This site on the heme-degrading monooxygenase HmoA from Actinomycetes poses a problem of mixed chemistry: nonpolar side chains lie among charged and polar ones, so a binder must cover the former without leaving the latter short of water or partners. All structures and binding effects described here are computed predictions, not measurements.

Target sequence: MIEIGDLDRSAPYLARLQGSDDGQSVTLINTFVVLEGEIDKALDTWRRDSTVMRTKPGFISTQLHRSIGDSRVLTNVAVRESLTALRNAFSSEEFQSLLPLYPDGSIAYPVVVRKVAVPGVCVA

Starting minibinder sequence: SKEEMKEILAEFKEIFTEYGKKNPKKAKFAQTLIDQIEHVVKRALESDDEEEGEQKVRILFSFRLNIIQ

Predicted starting complex, target first:
Amino acid sequence: MIEIGDLDRSAPYLARLQGSDDGQSVTLINTFVVLEGEIDKALDTWRRDSTVMRTKPGFISTQLHRSIGDSRVLTNVAVRESLTALRNAFSSEEFQSLLPLYPDGSIAYPVVVRKVAVPGVCVA
Amino acid sequence: SKEEMKEILAEFKEIFTEYGKKNPKKAKFAQTLIDQIEHVVKRALESDDEEEGEQKVRILFSFRLNIIQ
């Protein structure tokens, strides 16, 4: 069963999804780690669940990345029109029913983010 | 506490079992949700950090109730 790990215990992902929606787009950065030998199963499962997520309201983009060096770490960067749209897509029966297909021992570390301006370095 | 997490699990299973009975086409989905919270509770009961484990269980319970509203 894939688990959700929270990098910031003060802002658990599931609690964040249920939070107030300010109407701005949100970016999900989801890094997940699978056990040795399970990467192909994880890729196939991601293909299935992302096919569903692409059909749900508010979809803007998704891009899966793999850590270099034949790693067992994948990072998805996805953009959706609002927090409510993300919550509804994530909560859908179609998406949730696919999560058990991830390899046992898999852990996801999702964070919902927005751009931050850092003077002299980057803009929001 | 560990006792509260076990009580939450029992309540969750009752609610979602009944949901599956009232909505036969959703019975497999309801069982998936039950299996997920059973896993989370098992991990929380095995954890040295009881407060963190209980937080995860309560958040998941709340999140799942919203699915069937």

The 69-residue binder meets the target mainly through helices 2 and 3. Each mutant is made from, and compared with, the running best, initially this starting design.

## Mutant 1

With R to K at position 43, Q to L at 55 and F to I at 63, the binder is predicted to bind far more weakly. Originally, its R43 forms a salt bridge with target E3, its Q55 is peripheral, and its F63 lies against target L14, L17, Q18, F90 and S91. Losing that aromatic ring is a plausible cause, but the mutant cannot be placed reliably on the target.

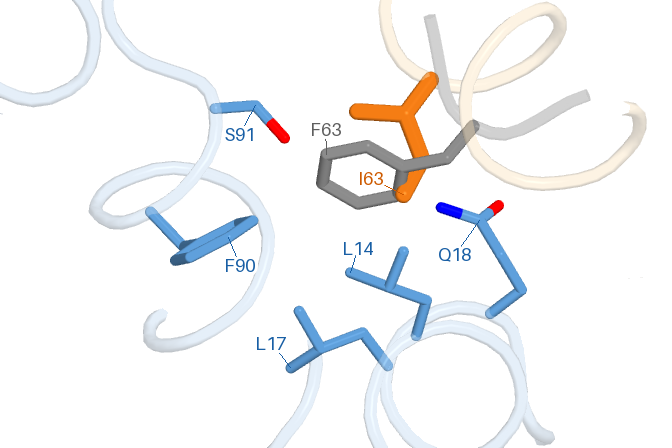
F to I at position 63, old side chain gray and new orange, with target L14, L17, Q18, F90 and S91 in blue. Throughout, dashed lines are the polar contacts of just the one model drawn; the discussion ignores those that don't recur across predictions.

## Mutant 2

H to L at position 39, in helix 2, leaves predicted binding about the same and is not kept. Histidine touches target M1 and E3 and hydrogen-bonds to E3, whereas leucine only rests against E3. That hydrogen bond therefore appears dispensable.

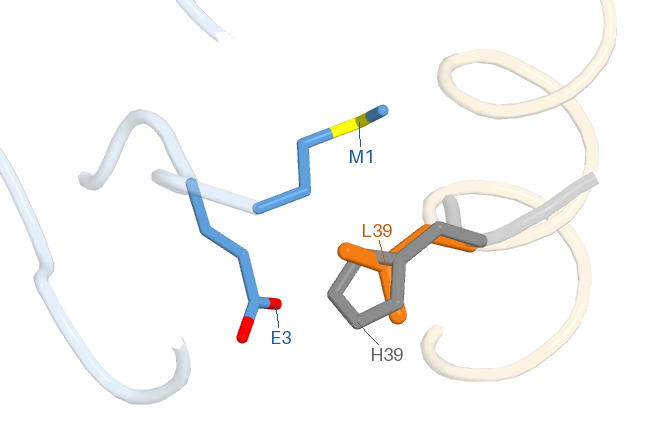
H to L at position 39, beside target M1 and E3.

## Mutant 3

Predicted binding is essentially unchanged by D to H at position 49, and the starting design stays. This loop residue gives up a salt bridge with target R9, perhaps cheaply because binder E52 also pairs with that arginine.

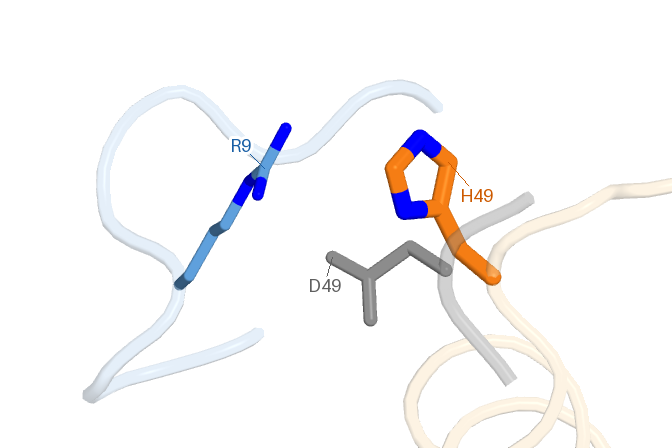
D to H at position 49, with target R9.

## Mutant 4

The mutant combining F to P at position 29, Q to R at 55 and F to L at 63 is predicted to bind far more weakly. No dependable complex emerges. Proline removes the ring that lies on target E93 and Q96 and may distort helix 2, while leucine probably fills the hollow around target L14 and F90 less fully than phenylalanine.

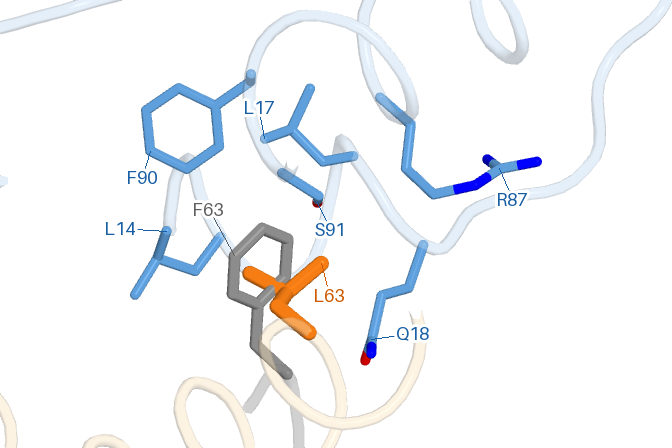
F to L at position 63, among target L14, L17, Q18, F90 and S91.

## Mutant 5

After K to R at position 26, D to M at 35 and K to N at 56, the design is predicted to bind more weakly. Binder K26 originally forms a salt bridge with target E93, while the other two residues merely graze the target's N-terminal segment. The mutant's placement is uncertain, leaving the cause unresolved.

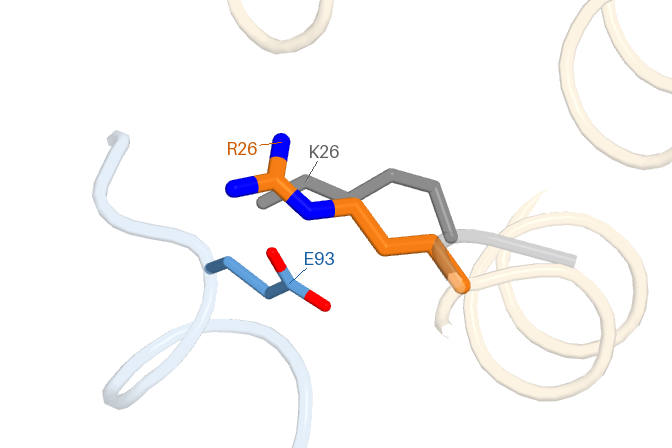
K to R at position 26, with target E93.

## Mutant 6

With T to I at position 32, Q to M at 36 and I to F at 37, all in helix 2, the binder is predicted to bind far more tightly and becomes the running best. Its I32 keeps target P100 and adds S97, its M36 keeps target M1 and adds P100, and position 37 has no lasting target contact before or after. Nonpolar side chains probably suit the proline ring better than a hydroxyl and an amide, although no mutation is tested alone.

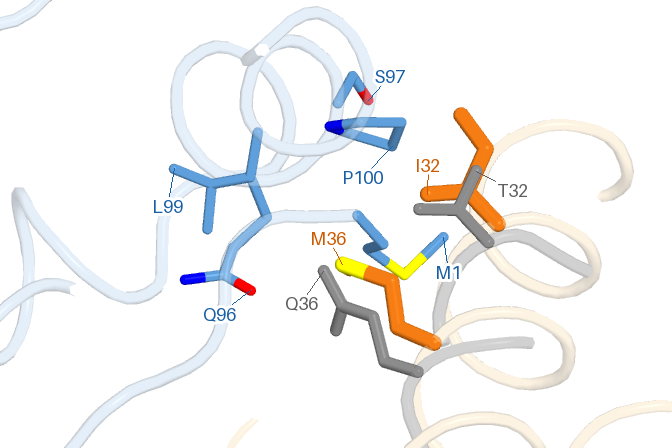
Q to M at position 36 and T to I at 32, with target M1, Q96, S97, L99 and P100.

## Mutant 7

A mutant carrying F to V at position 29, I to V at 32 and F to L at 63 is predicted to bind far more weakly. These mutations shrink the side chains facing target E93, P100 and L14, respectively. Lost packing is a reasonable inference, though there is no trustworthy model of the new contacts.

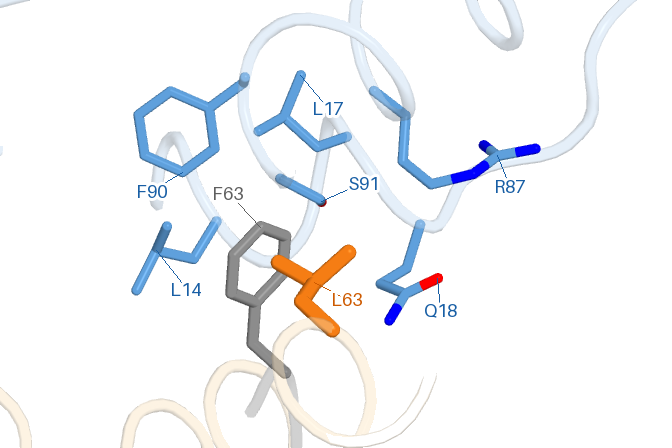
F to L at position 63, near target L14, L17, Q18, F90 and S91.

## Mutant 8

I to L at position 67, late in helix 3, makes little difference to predicted binding and is not retained. Both isomers touch target S91, suggesting some freedom of shape here. Binder F63 loses its contact with target L17 without evident cost.

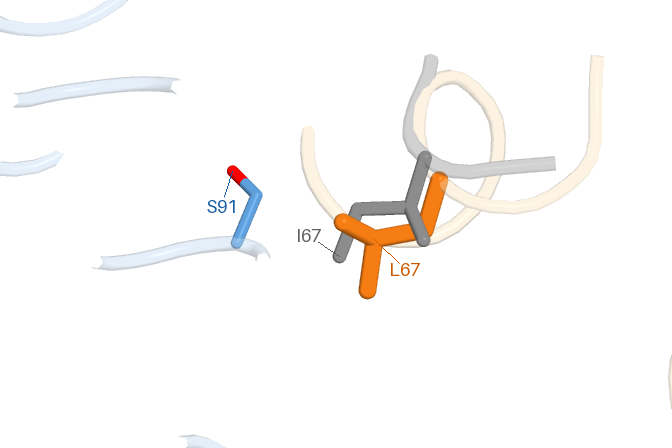
I to L at position 67, beside target S91.

## Mutant 9

With I to V at position 32, H to Y at 39 and R to K at 43, the design is predicted to bind about as tightly as the running best, which stands. Valine keeps target P100 but loses S97, and lysine touches target E3 without the salt bridge. Tyrosine replaces the hydrogen bond to E3 with bonds to the target backbone at M1 and G105, and binder Q55 gains one to the backbone of target R9. Gains may offset losses.

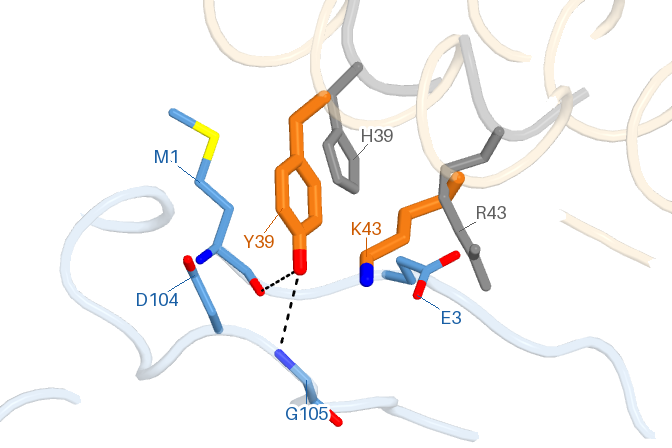
H to Y at position 39 and R to K at 43, with target M1, E3, D104 and G105.

## Mutant 10

E to K at position 4, G to A at 53 and L to K at 60 give a mutant predicted to bind more tightly, and all three are carried forward. Positions 4 and 53 make no sustained target contact, and binder K60 touches target L14 as leucine does. The contacts do not explain the gain: binder E52 stops packing against target R9, and hydrogen bonds to target Q96 and Q18 disappear. Alanine, a better helix former than glycine, may stabilize helix 3.

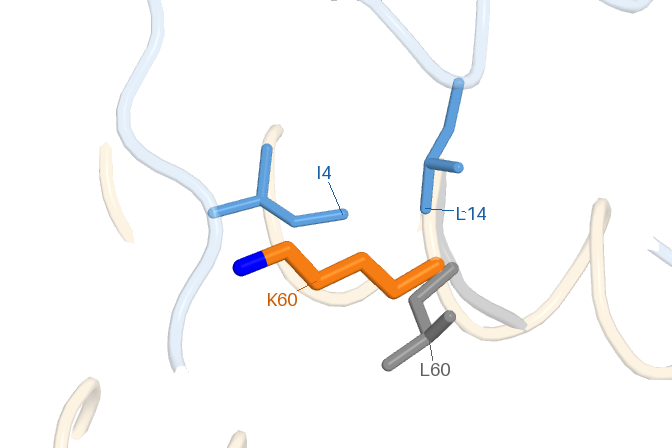
L to K at position 60, with target I4 and L14.

## Mutant 11

E to K at position 14 has no appreciable effect on predicted binding and is not adopted. This helix 1 position lies away from the target. Binder N66 regains its hydrogen bond to target Q18, apparently to little benefit.

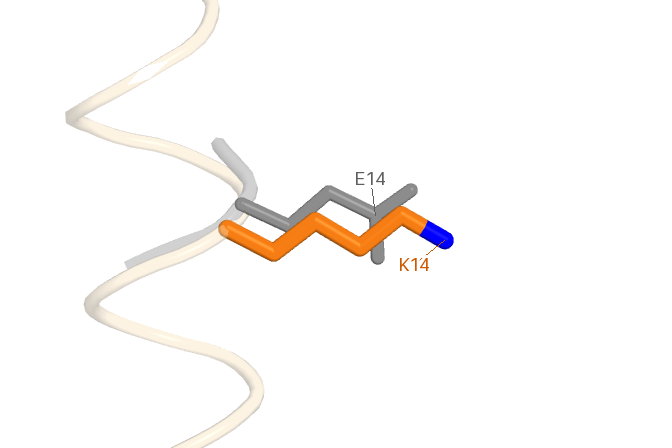
E to K at position 14, with no target residue near enough to draw.

## Mutant 12

With F to R at position 29, I to Y at 59 and I to S at 67, the binder is predicted to bind far more weakly. The original side chains cover target E93 and Q96; P12, L14 and A15; and S91 and Q96, respectively. More polar replacements may spoil this packing, and tyrosine may be too bulky, but the mutant's binding geometry is unresolved.

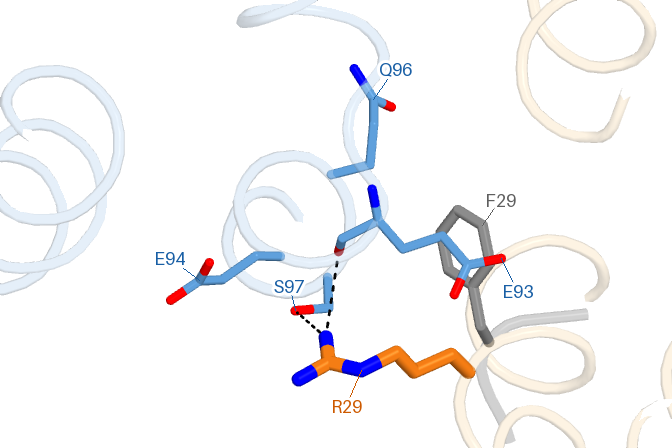
F to R at position 29, with target E93, E94, Q96 and S97.

## Mutant 13

The combination of I to H at position 32, E to T at 52 and N to Q at 66 is predicted to bind far more weakly. Histidine retains target S97 and P100 and hydrogen-bonds to the Q96 backbone, while binder Q66 and S62 engage target Q18. However, the salt bridge to target R9 is lost, along with the hydrogen bond to E3 and packing on L17. The new polar contacts seemingly cannot repay these losses or the cost of setting a polar ring against proline.

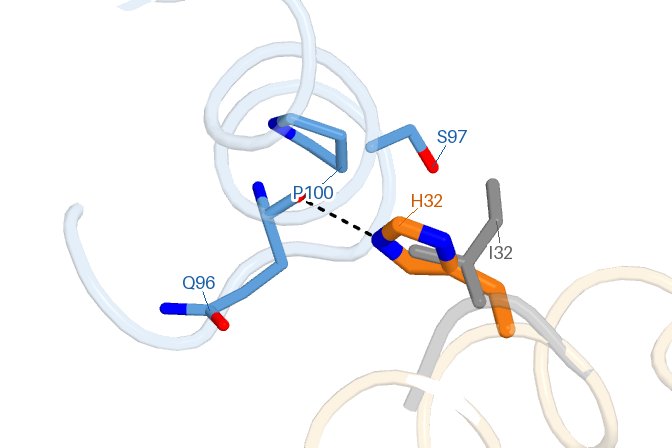
I to H at position 32, with target Q96, S97 and P100.

## Mutant 14

After A to E at position 10, M to Q at 36 and K to L at 60, the design is predicted to bind far more weakly. Position 10 is outside the interface, and position 60 touches target L14 either way. Glutamine keeps target M1 but loses P100, and binder I67 leaves target Q96, although hydrogen bonds to target Q96 and Q18 return. Together with mutant 6, this suggests a role for methionine at 36 without isolating it.

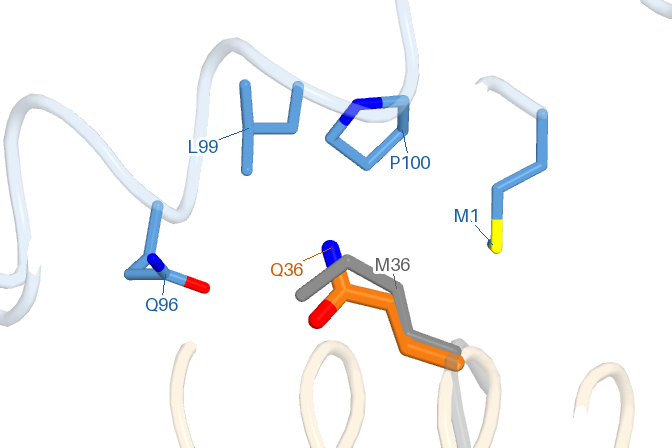
M to Q at position 36, with target M1, Q96, L99 and P100.

## Mutant 15

Predicted binding holds steady with I to L at position 59, so isoleucine stays. Either side chain covers target P12, L14 and A15 from helix 3, consistent with a nonpolar patch that accepts aliphatic groups of this size.

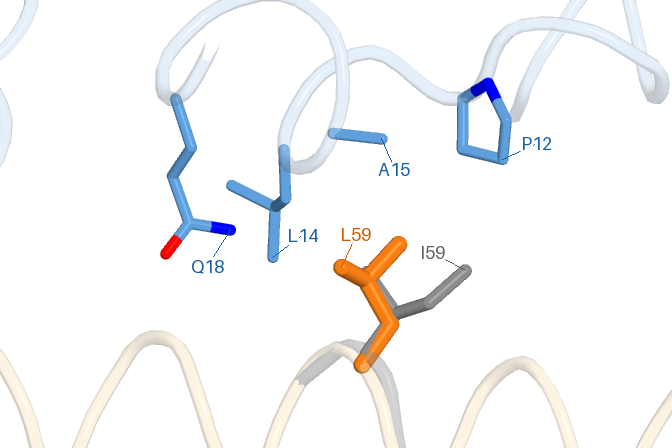
I to L at position 59, with target P12, L14, A15 and Q18.

## Mutant 16

With R to N at position 64 alone, the binder is predicted to bind more tightly and becomes the running best. Arginine only brushes target L14, and asparagine has no persistent target contact. Binder E52 resumes packing against target R9, so removing a long, charged side chain may help indirectly by letting helix 3 settle.

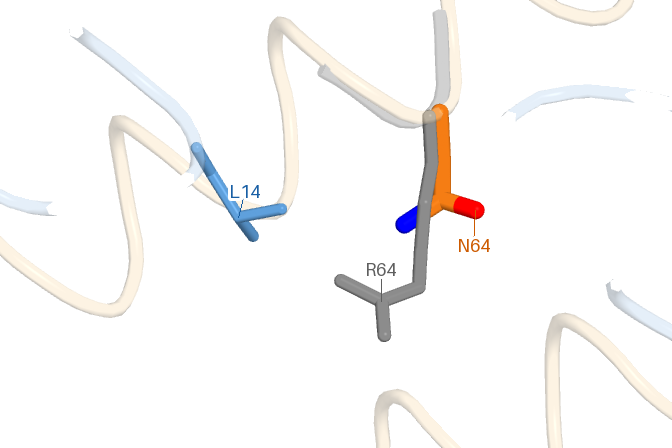
R to N at position 64, with target L14.

## Mutant 17

M to E at position 36, H to R at 39 and E to L at 52 yield a mutant predicted to bind more weakly. Glutamate keeps target M1 but loses L99 and P100, arginine loses target E3, and leucine touches target R9 without a salt bridge. Charge beside a nonpolar patch and the missing ion pair may both contribute.

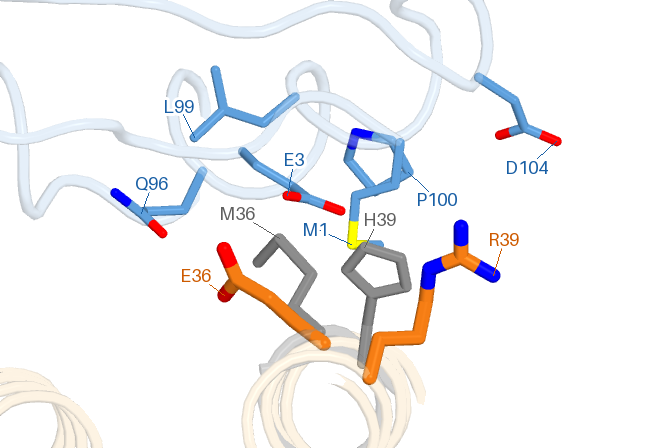
M to E at position 36 and H to R at 39, with target M1, E3, L99 and P100.

## Final design and site preferences

The overall best is mutant 16, which also carries the mutations of mutants 6 and 10 and is predicted to bind far more tightly than the starting design.

Final sequence: SKEKMKEILAEFKEIFTEYGKKNPKKAKFAQILIDMFEHVVKRALESDDEEEAEQKVRIKFSFNLNIIQ

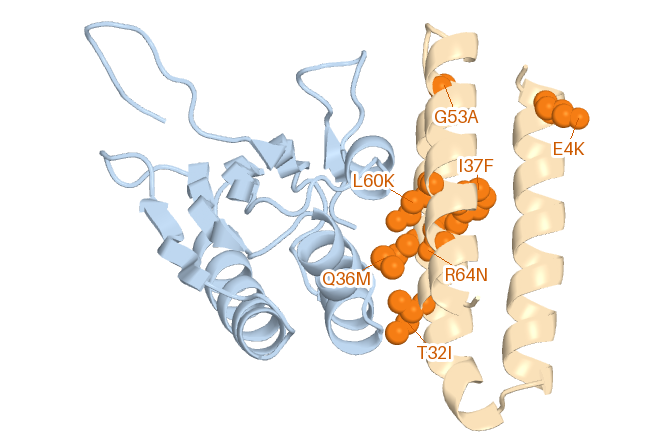
The final complex, target pale blue and binder pale orange, with side chains that differ from the start as orange spheres.

The predictions favor a largely nonpolar binding face. On helix 2, this means aromatic F29 against target E93 and Q96, aliphatic I32 against target S97 and P100, and flexible M36 spanning target M1, L99 and P100. On helix 3, it means aromatic F63 against target L14, Q18, F90 and S91, flanked by isoleucine or leucine at 59 and 67, with asparagine preferred to arginine at 64.

Around this face, binder K26, R43 and E52 pair with target E93, E3 and R9, respectively, while individual hydrogen bonds from binder positions 39 and 66 seem to matter little. The predictions disfavor replacing either interface phenylalanine, putting polar residues at 32 or 36, and removing the charge at 52, although each of these cautions rests on mutants with several simultaneous mutations.